Supplementary note: side-chain edits in a helical minibinder modeled against NADH oxidoreductase hcr

An exposed loop tyrosine is the most distinctive feature of the site described here, on NADH oxidoreductase hcr from Enterobacterales. Around it lie a histidine, an aspartate, a proline-glycine turn and a glutamate, so the surface offers an aromatic face, open backbone and acidic charge. The binder is a 94-residue helical minibinder. Structures and binding outcomes alike were computed from modeled complexes of the two proteins; none was measured.

Target sequence (possibly one domain of the protein): MTMPTQQCPWRMQVHHIHQETPDVWTVSLLCHDYYPCQAGQYALVSVRNSADTLRAYTISSTPGVSEYITLTVRRIDDGAGSQWLTRDVKRGDYIWLSRCDG
Starting binder sequence: SNSEYASDPGAIVRAAKRRIKREVRKRGGKASKDELKRIFKDAFRMLVREAKKNGISDDDIKRMARHLAYNFSRYLERNGIPISGLKKELLALI

The predicted pose of the binder on its target:
């Protein structure tokens, strides 16, 4: 599988998707490679694995402590990324992230 | 330095992973738990040495080593090797 854009070169495999509140979800990801990141930073997600739509989500995991990289996602009406991540993406799917920023 | 991927935390981790896989394969997937811990410890020492040589911080080294332990545990699991308590024991070596 080839990255959808140079901005999102990190391939992640979805491990688990959990609803925390009526409008907040946690998406747990596995990265085969070492993904250097700190909790509180954010990453861009390539929405629907496309080059056209990138959306930022907060990294809620502590790298090196947490086994998984976790994104905190608030489901927003008409939010392309949040709707895709919380409704369409399933365990075992691949998604692509940018490096961390913030 | 002529080892461009060795200066990159990701490249160092990938090298450590290759060393682990090579050592597991040498034992035909029949390594004991103690042997698996020794294999990890050897790769961990190489990771630390290369990381320090390239100025990587102690905090980042710990993060790299924990990633290696988790990755190794998943590798063994996928290959049907019994790993009861091994993940915790690998983490304790860091």

The tyrosine is target Tyr34. In the starting model, binder Pro9 and Val13 on helix 1 and Arg63, Met64 and His67 on helix 3 packed against it. Binder Lys17 and His67 hydrogen-bonded to the backbone of target His32, Arg66 to that of Gly64, and Tyr70 to that of Val65. Binder Arg74 and Lys87 formed salt bridges with target Glu67. Each variant below was compared with the reference, the best design so far, and its edits were kept only if it was predicted to bind better.

The first variant paired p.Asp60Met on helix 3 with p.Lys87Asn on helix 4. It was evaluated for its effect on binding to the target, and the predicted call was strongly unfavorable. Asp60 had only grazed target Tyr34, whereas Lys87 had paired with target Glu67. The variant's modeled placement was unreliable, so its new contacts could not be read. Loss of the positive charge at 87 may have contributed, but the two edits were not separated.

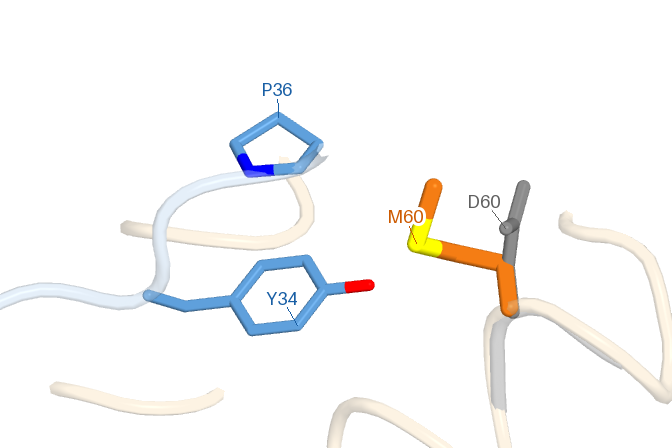
Close-up of p.Asp60Met laid onto the earlier design's pose, with the old side chain in gray, the new one in orange and target Tyr34 and Pro36 in blue. These views use one predicted model apiece and draw its polar contacts as dashes; some don't hold up in repeat predictions, and the text doesn't count them.

The next variant carried p.Arg14Gln on helix 1 and p.Tyr70Ala on helix 3. Applied to this binder, the pair was predicted to yield a much looser binder of the target. Arg14 had made slight contact with target Asp33; Tyr70 had hydrogen-bonded to the backbone of Val65 and packed against Glu67. Alanine has neither the ring nor the hydroxyl, a plausible part of the loss, although the variant had no dependable pose.

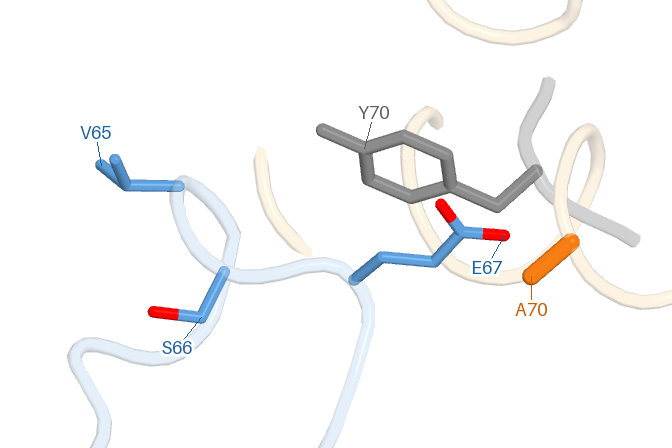
Close-up of p.Tyr70Ala laid onto the earlier design's pose, with target Val65, Ser66 and Glu67.

p.Val13Phe and p.Met64Tyr were then combined, one on helix 1 and the other on helix 3. Against the reference, this variant lost heavily on predicted affinity. Val13 and Met64 had both packed on target Tyr34. Two bulkier aromatic side chains may have been too large for the space there, but the model did not place the variant with confidence.

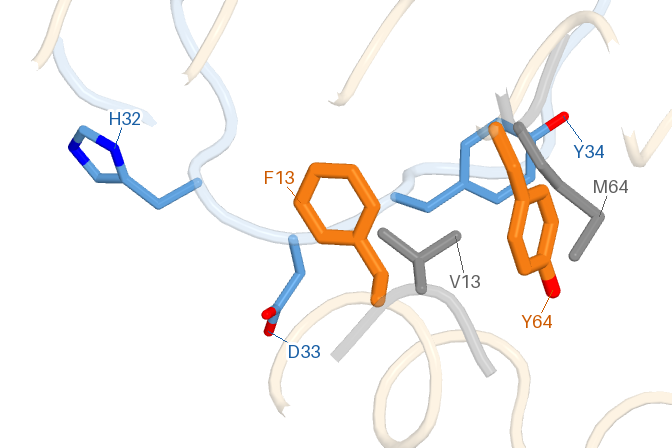
Close-up of p.Val13Phe and p.Met64Tyr, with target His32, Asp33 and Tyr34.

p.Glu77Arg, on helix 3, was tried alone. It likely made the binder, relative to the reference, a much looser one, by prediction. Glu77 had no steady contact with the target, and the variant's position was uncertain. The contacts therefore gave no explanation for the drop.

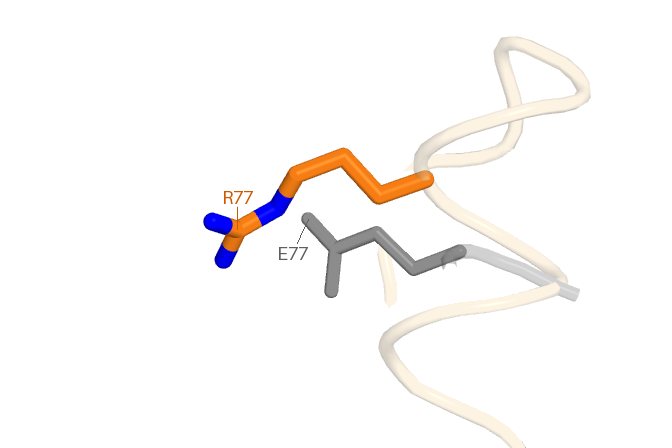
Close-up of p.Glu77Arg laid onto the earlier design's pose, where no target residue was near enough to be drawn.

p.Met64Leu and p.His67Asp both altered helix 3. Applied to this binder, they were predicted to be strongly detrimental to binding the target. Met64 had packed on target Tyr34, while His67 had packed on Asp33 and Tyr34 and hydrogen-bonded to the backbone of His32. Aspartate at 67 would bring negative charge toward acidic Asp33, a likely problem, though no reliable pose was available to confirm it.

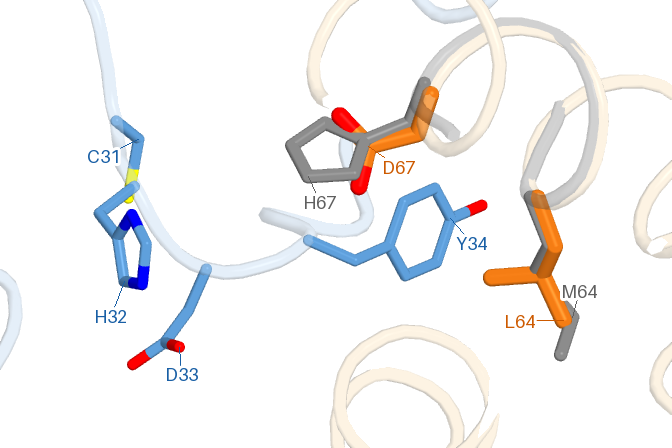
Close-up of p.His67Asp and p.Met64Leu laid onto the earlier design's pose, with target Cys31, His32, Asp33 and Tyr34.

p.Lys87Asp changed helix 4 alone. Once it was introduced, the binder became a weaker binder in the prediction. Lys87 had formed a salt bridge with target Glu67; Asp87 instead set a negative charge close to that glutamate. Repulsion between like charges probably accounts for the loss.

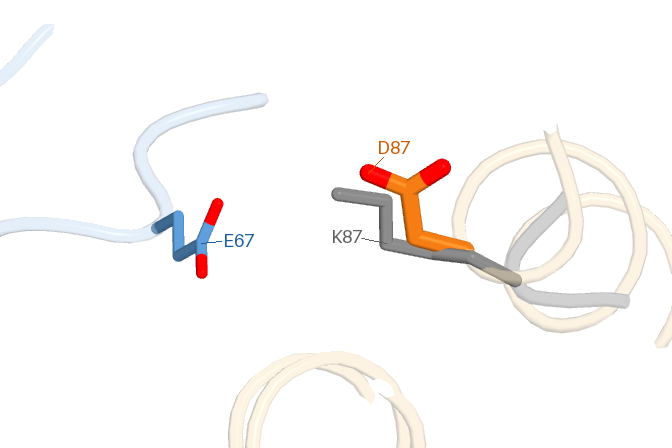
Close-up of p.Lys87Asp, with target Glu67.

p.Pro9Phe on helix 1 was joined to p.Arg63Val on helix 3. The variant was evaluated for its effect on binding to the target, and the predicted call was strongly unfavorable. Phe9 still packed on target Tyr34, as Pro9 had, and Val63 still touched Tyr34 and Pro63 and also reached Gly64. Binder His67, however, lost its hydrogen bond to the backbone of His32. That loss may have mattered, but the contacts do not fully explain so large a fall.

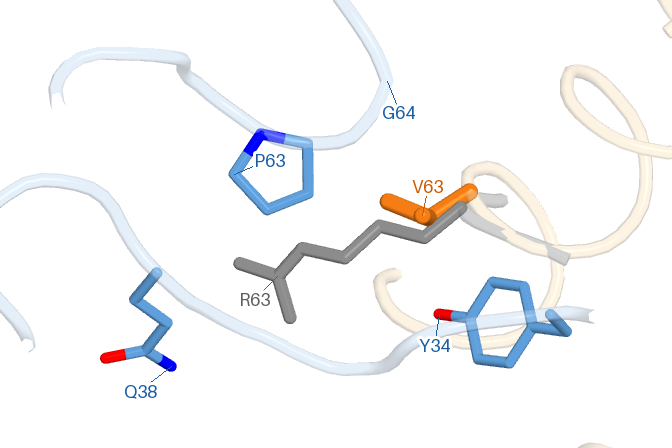
Close-up of p.Arg63Val, with target Tyr34, Gln38, Pro63 and Gly64.

p.Asp60Glu lengthened an acidic side chain on helix 3. Applied to this binder, it was predicted to yield a tighter binder of the target. Asp60 had only skimmed target Tyr34, whereas Glu60 formed a hydrogen bond with it, probably because the longer side chain reached farther. His67 also gained a hydrogen bond to the backbone of Tyr34, while Tyr70 gave up its bond to the backbone of Val65 and packed on Ser66. Glu60 was carried into the reference.

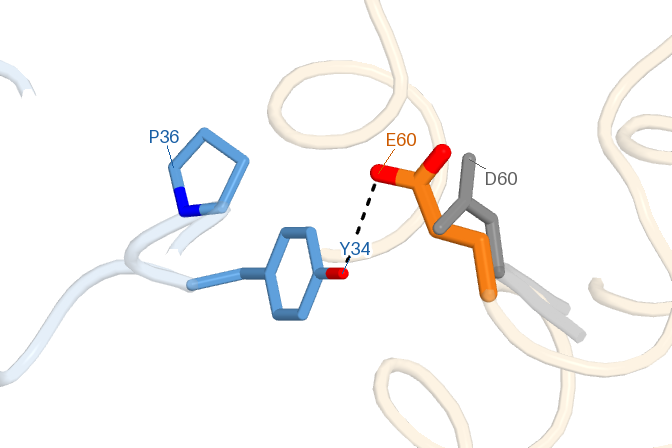
Close-up of p.Asp60Glu, with target Tyr34 and Pro36.

p.Glu60Gln and p.Tyr70Leu were next applied together on helix 3. Against the reference, the variant lost heavily on predicted affinity. Gln60 merely brushed target Tyr34 and Pro36, without the hydrogen bond Glu60 had made. Leu70 kept packing on Glu67 but no longer on Ser66. Loss of the aromatic ring at 70 may have added to the deficit; the shares of the two edits are unknown.

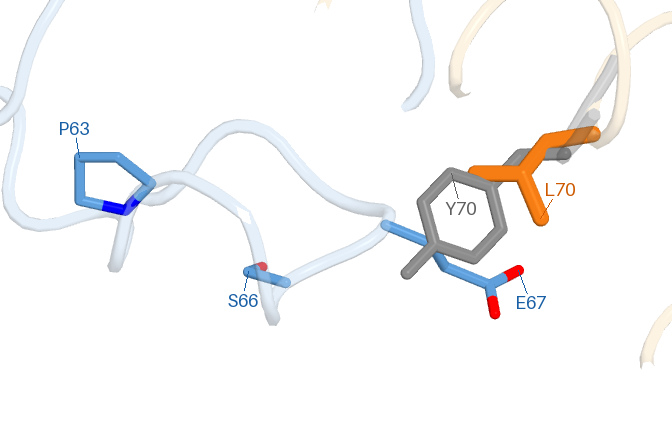
Close-up of p.Tyr70Leu, with target Pro63, Ser66 and Glu67.

p.Lys17Asn on helix 1 accompanied p.Met64Lys on helix 3. Together they likely made the binder, relative to the reference, a much looser one, by prediction. Lys17 had hydrogen-bonded to the backbone of target His32, and Met64 had packed on Tyr34. Asparagine is shorter than lysine, and a charged lysine suits a packing position poorly, but the model offered no trustworthy pose in which to check either idea.

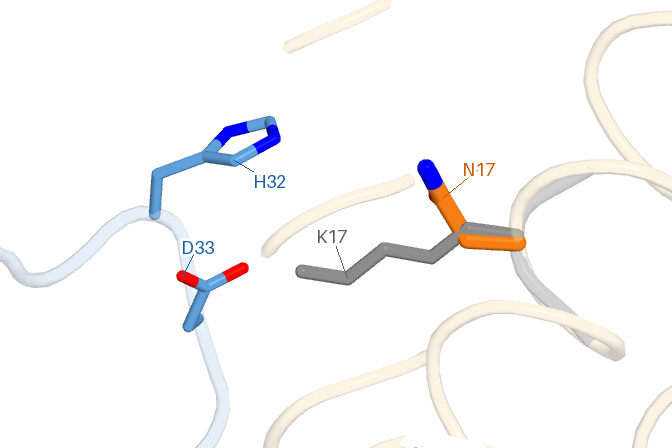
Close-up of p.Lys17Asn laid onto the earlier design's pose, with target His32 and Asp33.

p.Gly10Thr on helix 1 was combined with p.Asp59Ala on helix 3. Applied to this binder, the pair was predicted to be beneficial for binding the target. Gly10 had scarcely met target Tyr34; Thr10 packed on Trp10 and Asp33 and hydrogen-bonded to the backbone of Tyr34. Residue 59 had no steady target contact before or after. The side chain gained at 10 is the likelier source of the improvement, though the edits were not tested apart. Binder Arg14 also now paired with target Asp33. Both edits joined the reference.

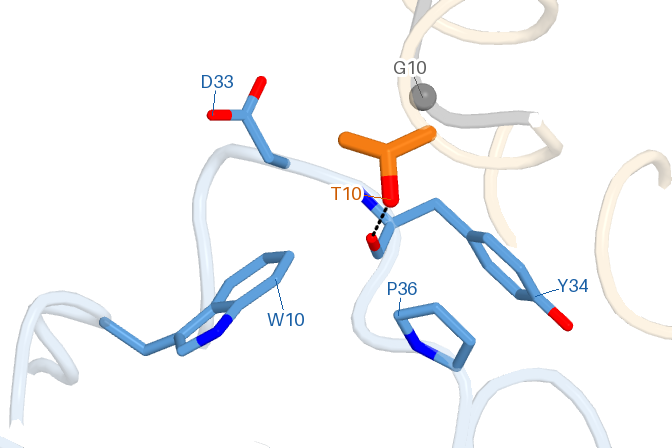
Close-up of p.Gly10Thr, with target Trp10, Asp33, Tyr34 and Pro36.

p.Arg14Asn on helix 1 was paired with p.Arg66Tyr on helix 3. Once both were introduced, the binder became a weaker binder in the prediction. Arg14 had formed a salt bridge with target Asp33, which Asn14 only grazed. Tyr66 still packed on Gly64 but lost the hydrogen bond that Arg66 had made to its backbone. Removing two positive charges near an acidic target surface plausibly hurt, with the individual contributions unresolved.

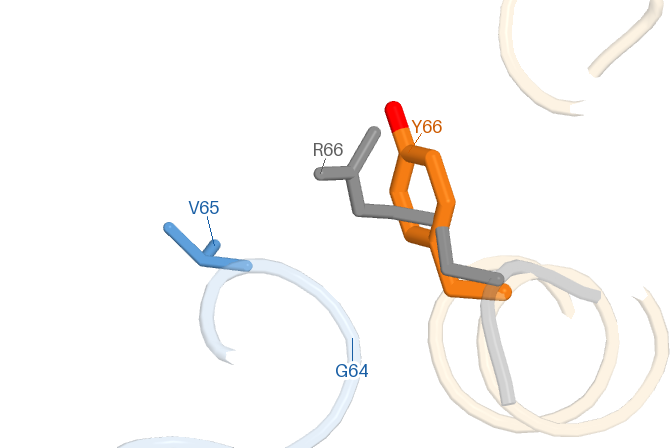
Close-up of p.Arg66Tyr, with target Gly64 and Val65.

p.Lys17Gln on helix 1 and p.Arg74Glu on helix 3 formed the next variant. It was evaluated for its effect on binding to the target, and the predicted call was favorable. Gln17 kept the hydrogen bonds to the backbone and side chain of target His32 but gave up a salt bridge with Asp33. Glu74 lost both the packing on Leu30 and the salt bridge with Glu67. Binder Asn71 gained a hydrogen bond to His32, which may have helped offset those losses, but the contacts do not clearly explain the gain. Both edits were carried forward.

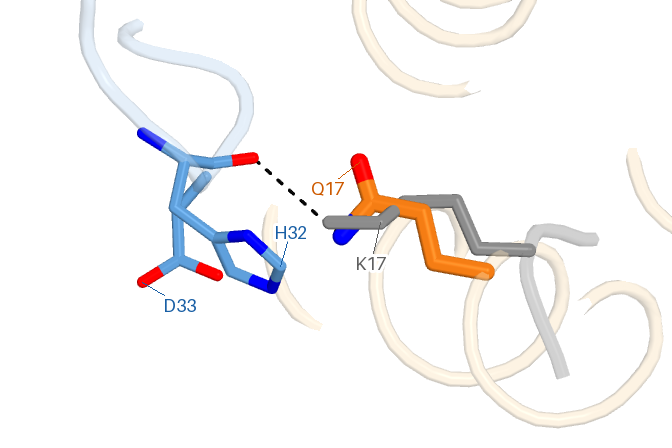
Close-up of p.Lys17Gln, with target His32 and Asp33.

p.Tyr70Ala returned, this time alone. Applied to this binder, it was predicted to yield a much looser binder of the target. Tyr70 had packed on target Gly64 and Glu67; Ala70 made no steady contact. Arg66 also lost its hydrogen bond to the backbone of Gly64, and Gln17 its bond to the His32 side chain. The missing aromatic surface is the probable cause.

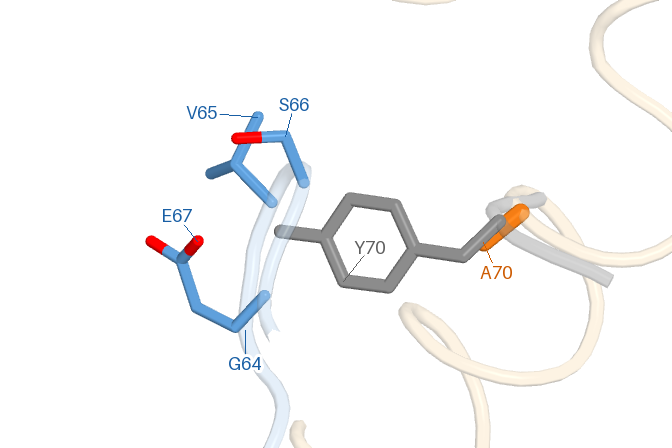
Close-up of p.Tyr70Ala, with target Gly64, Val65, Ser66 and Glu67.

p.Val13Ala on helix 1 came with p.Arg63Lys on helix 3. Against the reference, this variant lost heavily on predicted affinity. Ala13 still touched target Tyr34, and Lys63 still packed on Tyr34 and Gly64 but not Val65. Alanine offers less nonpolar surface than valine, which may have weakened the packing, although the retained contacts leave the size of the loss partly unexplained.

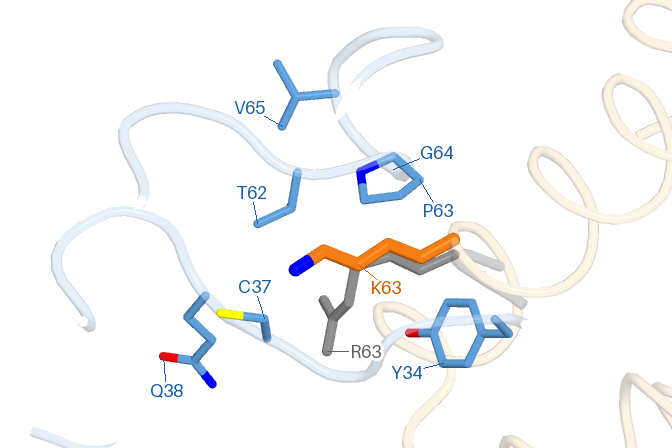
Close-up of p.Arg63Lys, with target Tyr34, Cys37, Gln38, Thr62, Pro63, Gly64 and Val65.

p.Tyr70Trp and p.Arg78Gln were both placed on helix 3. They likely made the binder, relative to the reference, neither tighter nor looser, by prediction. Trp70 kept the packing on target Gly64 and Glu67 and added Ser66, whereas Gln78 lost the hydrogen bond Arg78 had made to Gln13. The gain and the loss may have balanced. The reference was left as it was.

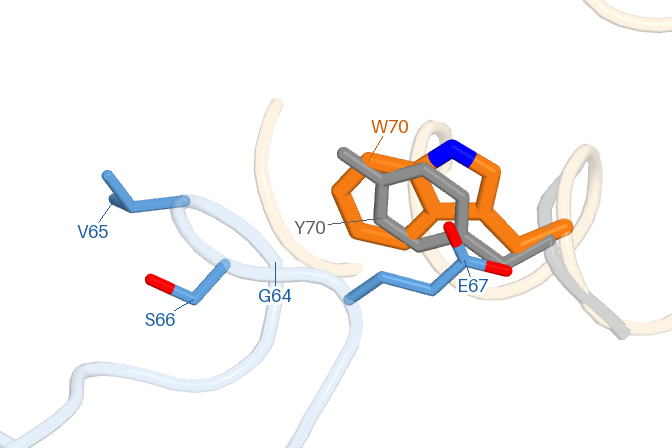
Close-up of p.Tyr70Trp, with target Gly64, Val65, Ser66 and Glu67.

p.Val13Ile, a small enlargement on helix 1, was tested alone. Applied to this binder, it was predicted to be strongly detrimental to binding the target. Val13 had packed on target Tyr34. The extra carbon may have crowded that contact, but the variant had no dependable pose to show it.

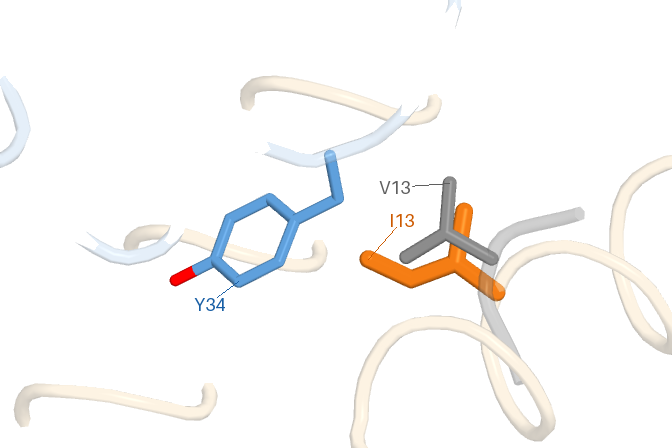
Close-up of p.Val13Ile, with target Tyr34.

p.Gln17Leu and p.Lys21Thr both changed helix 1. Once they were introduced, the binder became a weaker binder in the prediction. Gln17 had hydrogen-bonded to the backbone and side chain of target His32, which Leu17 only grazed. Lys21 had touched His32 lightly, and Thr21 made no steady contact. A nonpolar leucine cannot replace the glutamine's hydrogen bonds, a likely reason for the decline.

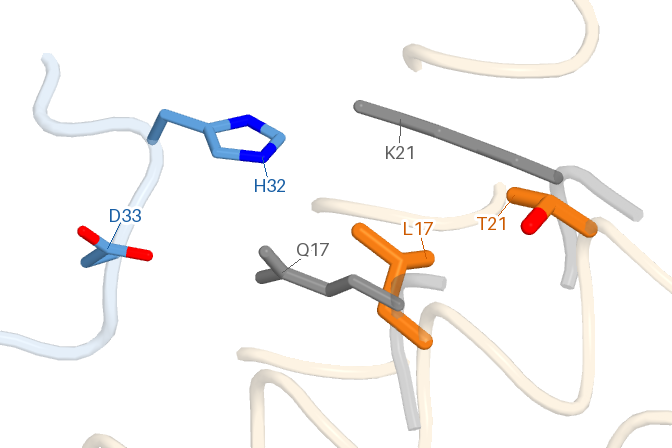
Close-up of p.Gln17Leu and p.Lys21Thr, with target His32 and Asp33.

The best design overall was therefore the reference carrying p.Gly10Thr, p.Lys17Gln, p.Asp59Ala, p.Asp60Glu and p.Arg74Glu, predicted to bind far better than the starting binder.

Final binder sequence: SNSEYASDPTAIVRAAQRRIKREVRKRGGKASKDELKRIFKDAFRMLVREAKKNGISDAEIKRMARHLAYNFSEYLERNGIPISGLKKELLALI

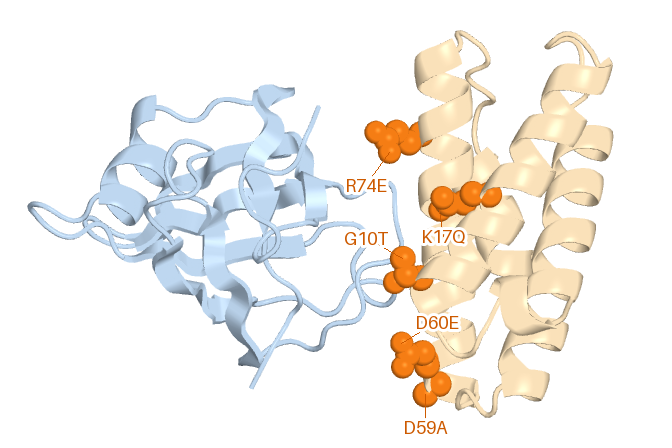
The whole final complex, with the target in pale blue, the binder in pale orange and the side chains that differ from the start as orange spheres.

The predictions favor a binder that surrounds target Tyr34 with closely fitted side chains. Val13 was the most sharply defined position: isoleucine alone was costly, and phenylalanine and alanine failed in combinations. Met64 also packed there, and tyrosine, leucine and lysine all appeared in losing pairs. Glutamate at 60 was favored over aspartate in a direct comparison. Threonine at 10 was promising, though it was tested only alongside p.Asp59Ala.

Near target His32, position 17 favored a polar side chain long enough to hydrogen-bond; asparagine and leucine accompanied losses. Beside Gly64 and Glu67, position 70 needed a large aromatic residue: alanine alone was poor, while tryptophan, tested with a second edit, held level. Lysine at 87 suited Glu67, and aspartate there should be avoided. Arginines at 14 and 66 appeared useful, but were replaced only together. Charge was not a simple rule, since Glu74 was accepted alongside Gln17. Nor was contact a complete guide: p.Glu77Arg was predicted to be harmful at a position that did not steadily touch the target.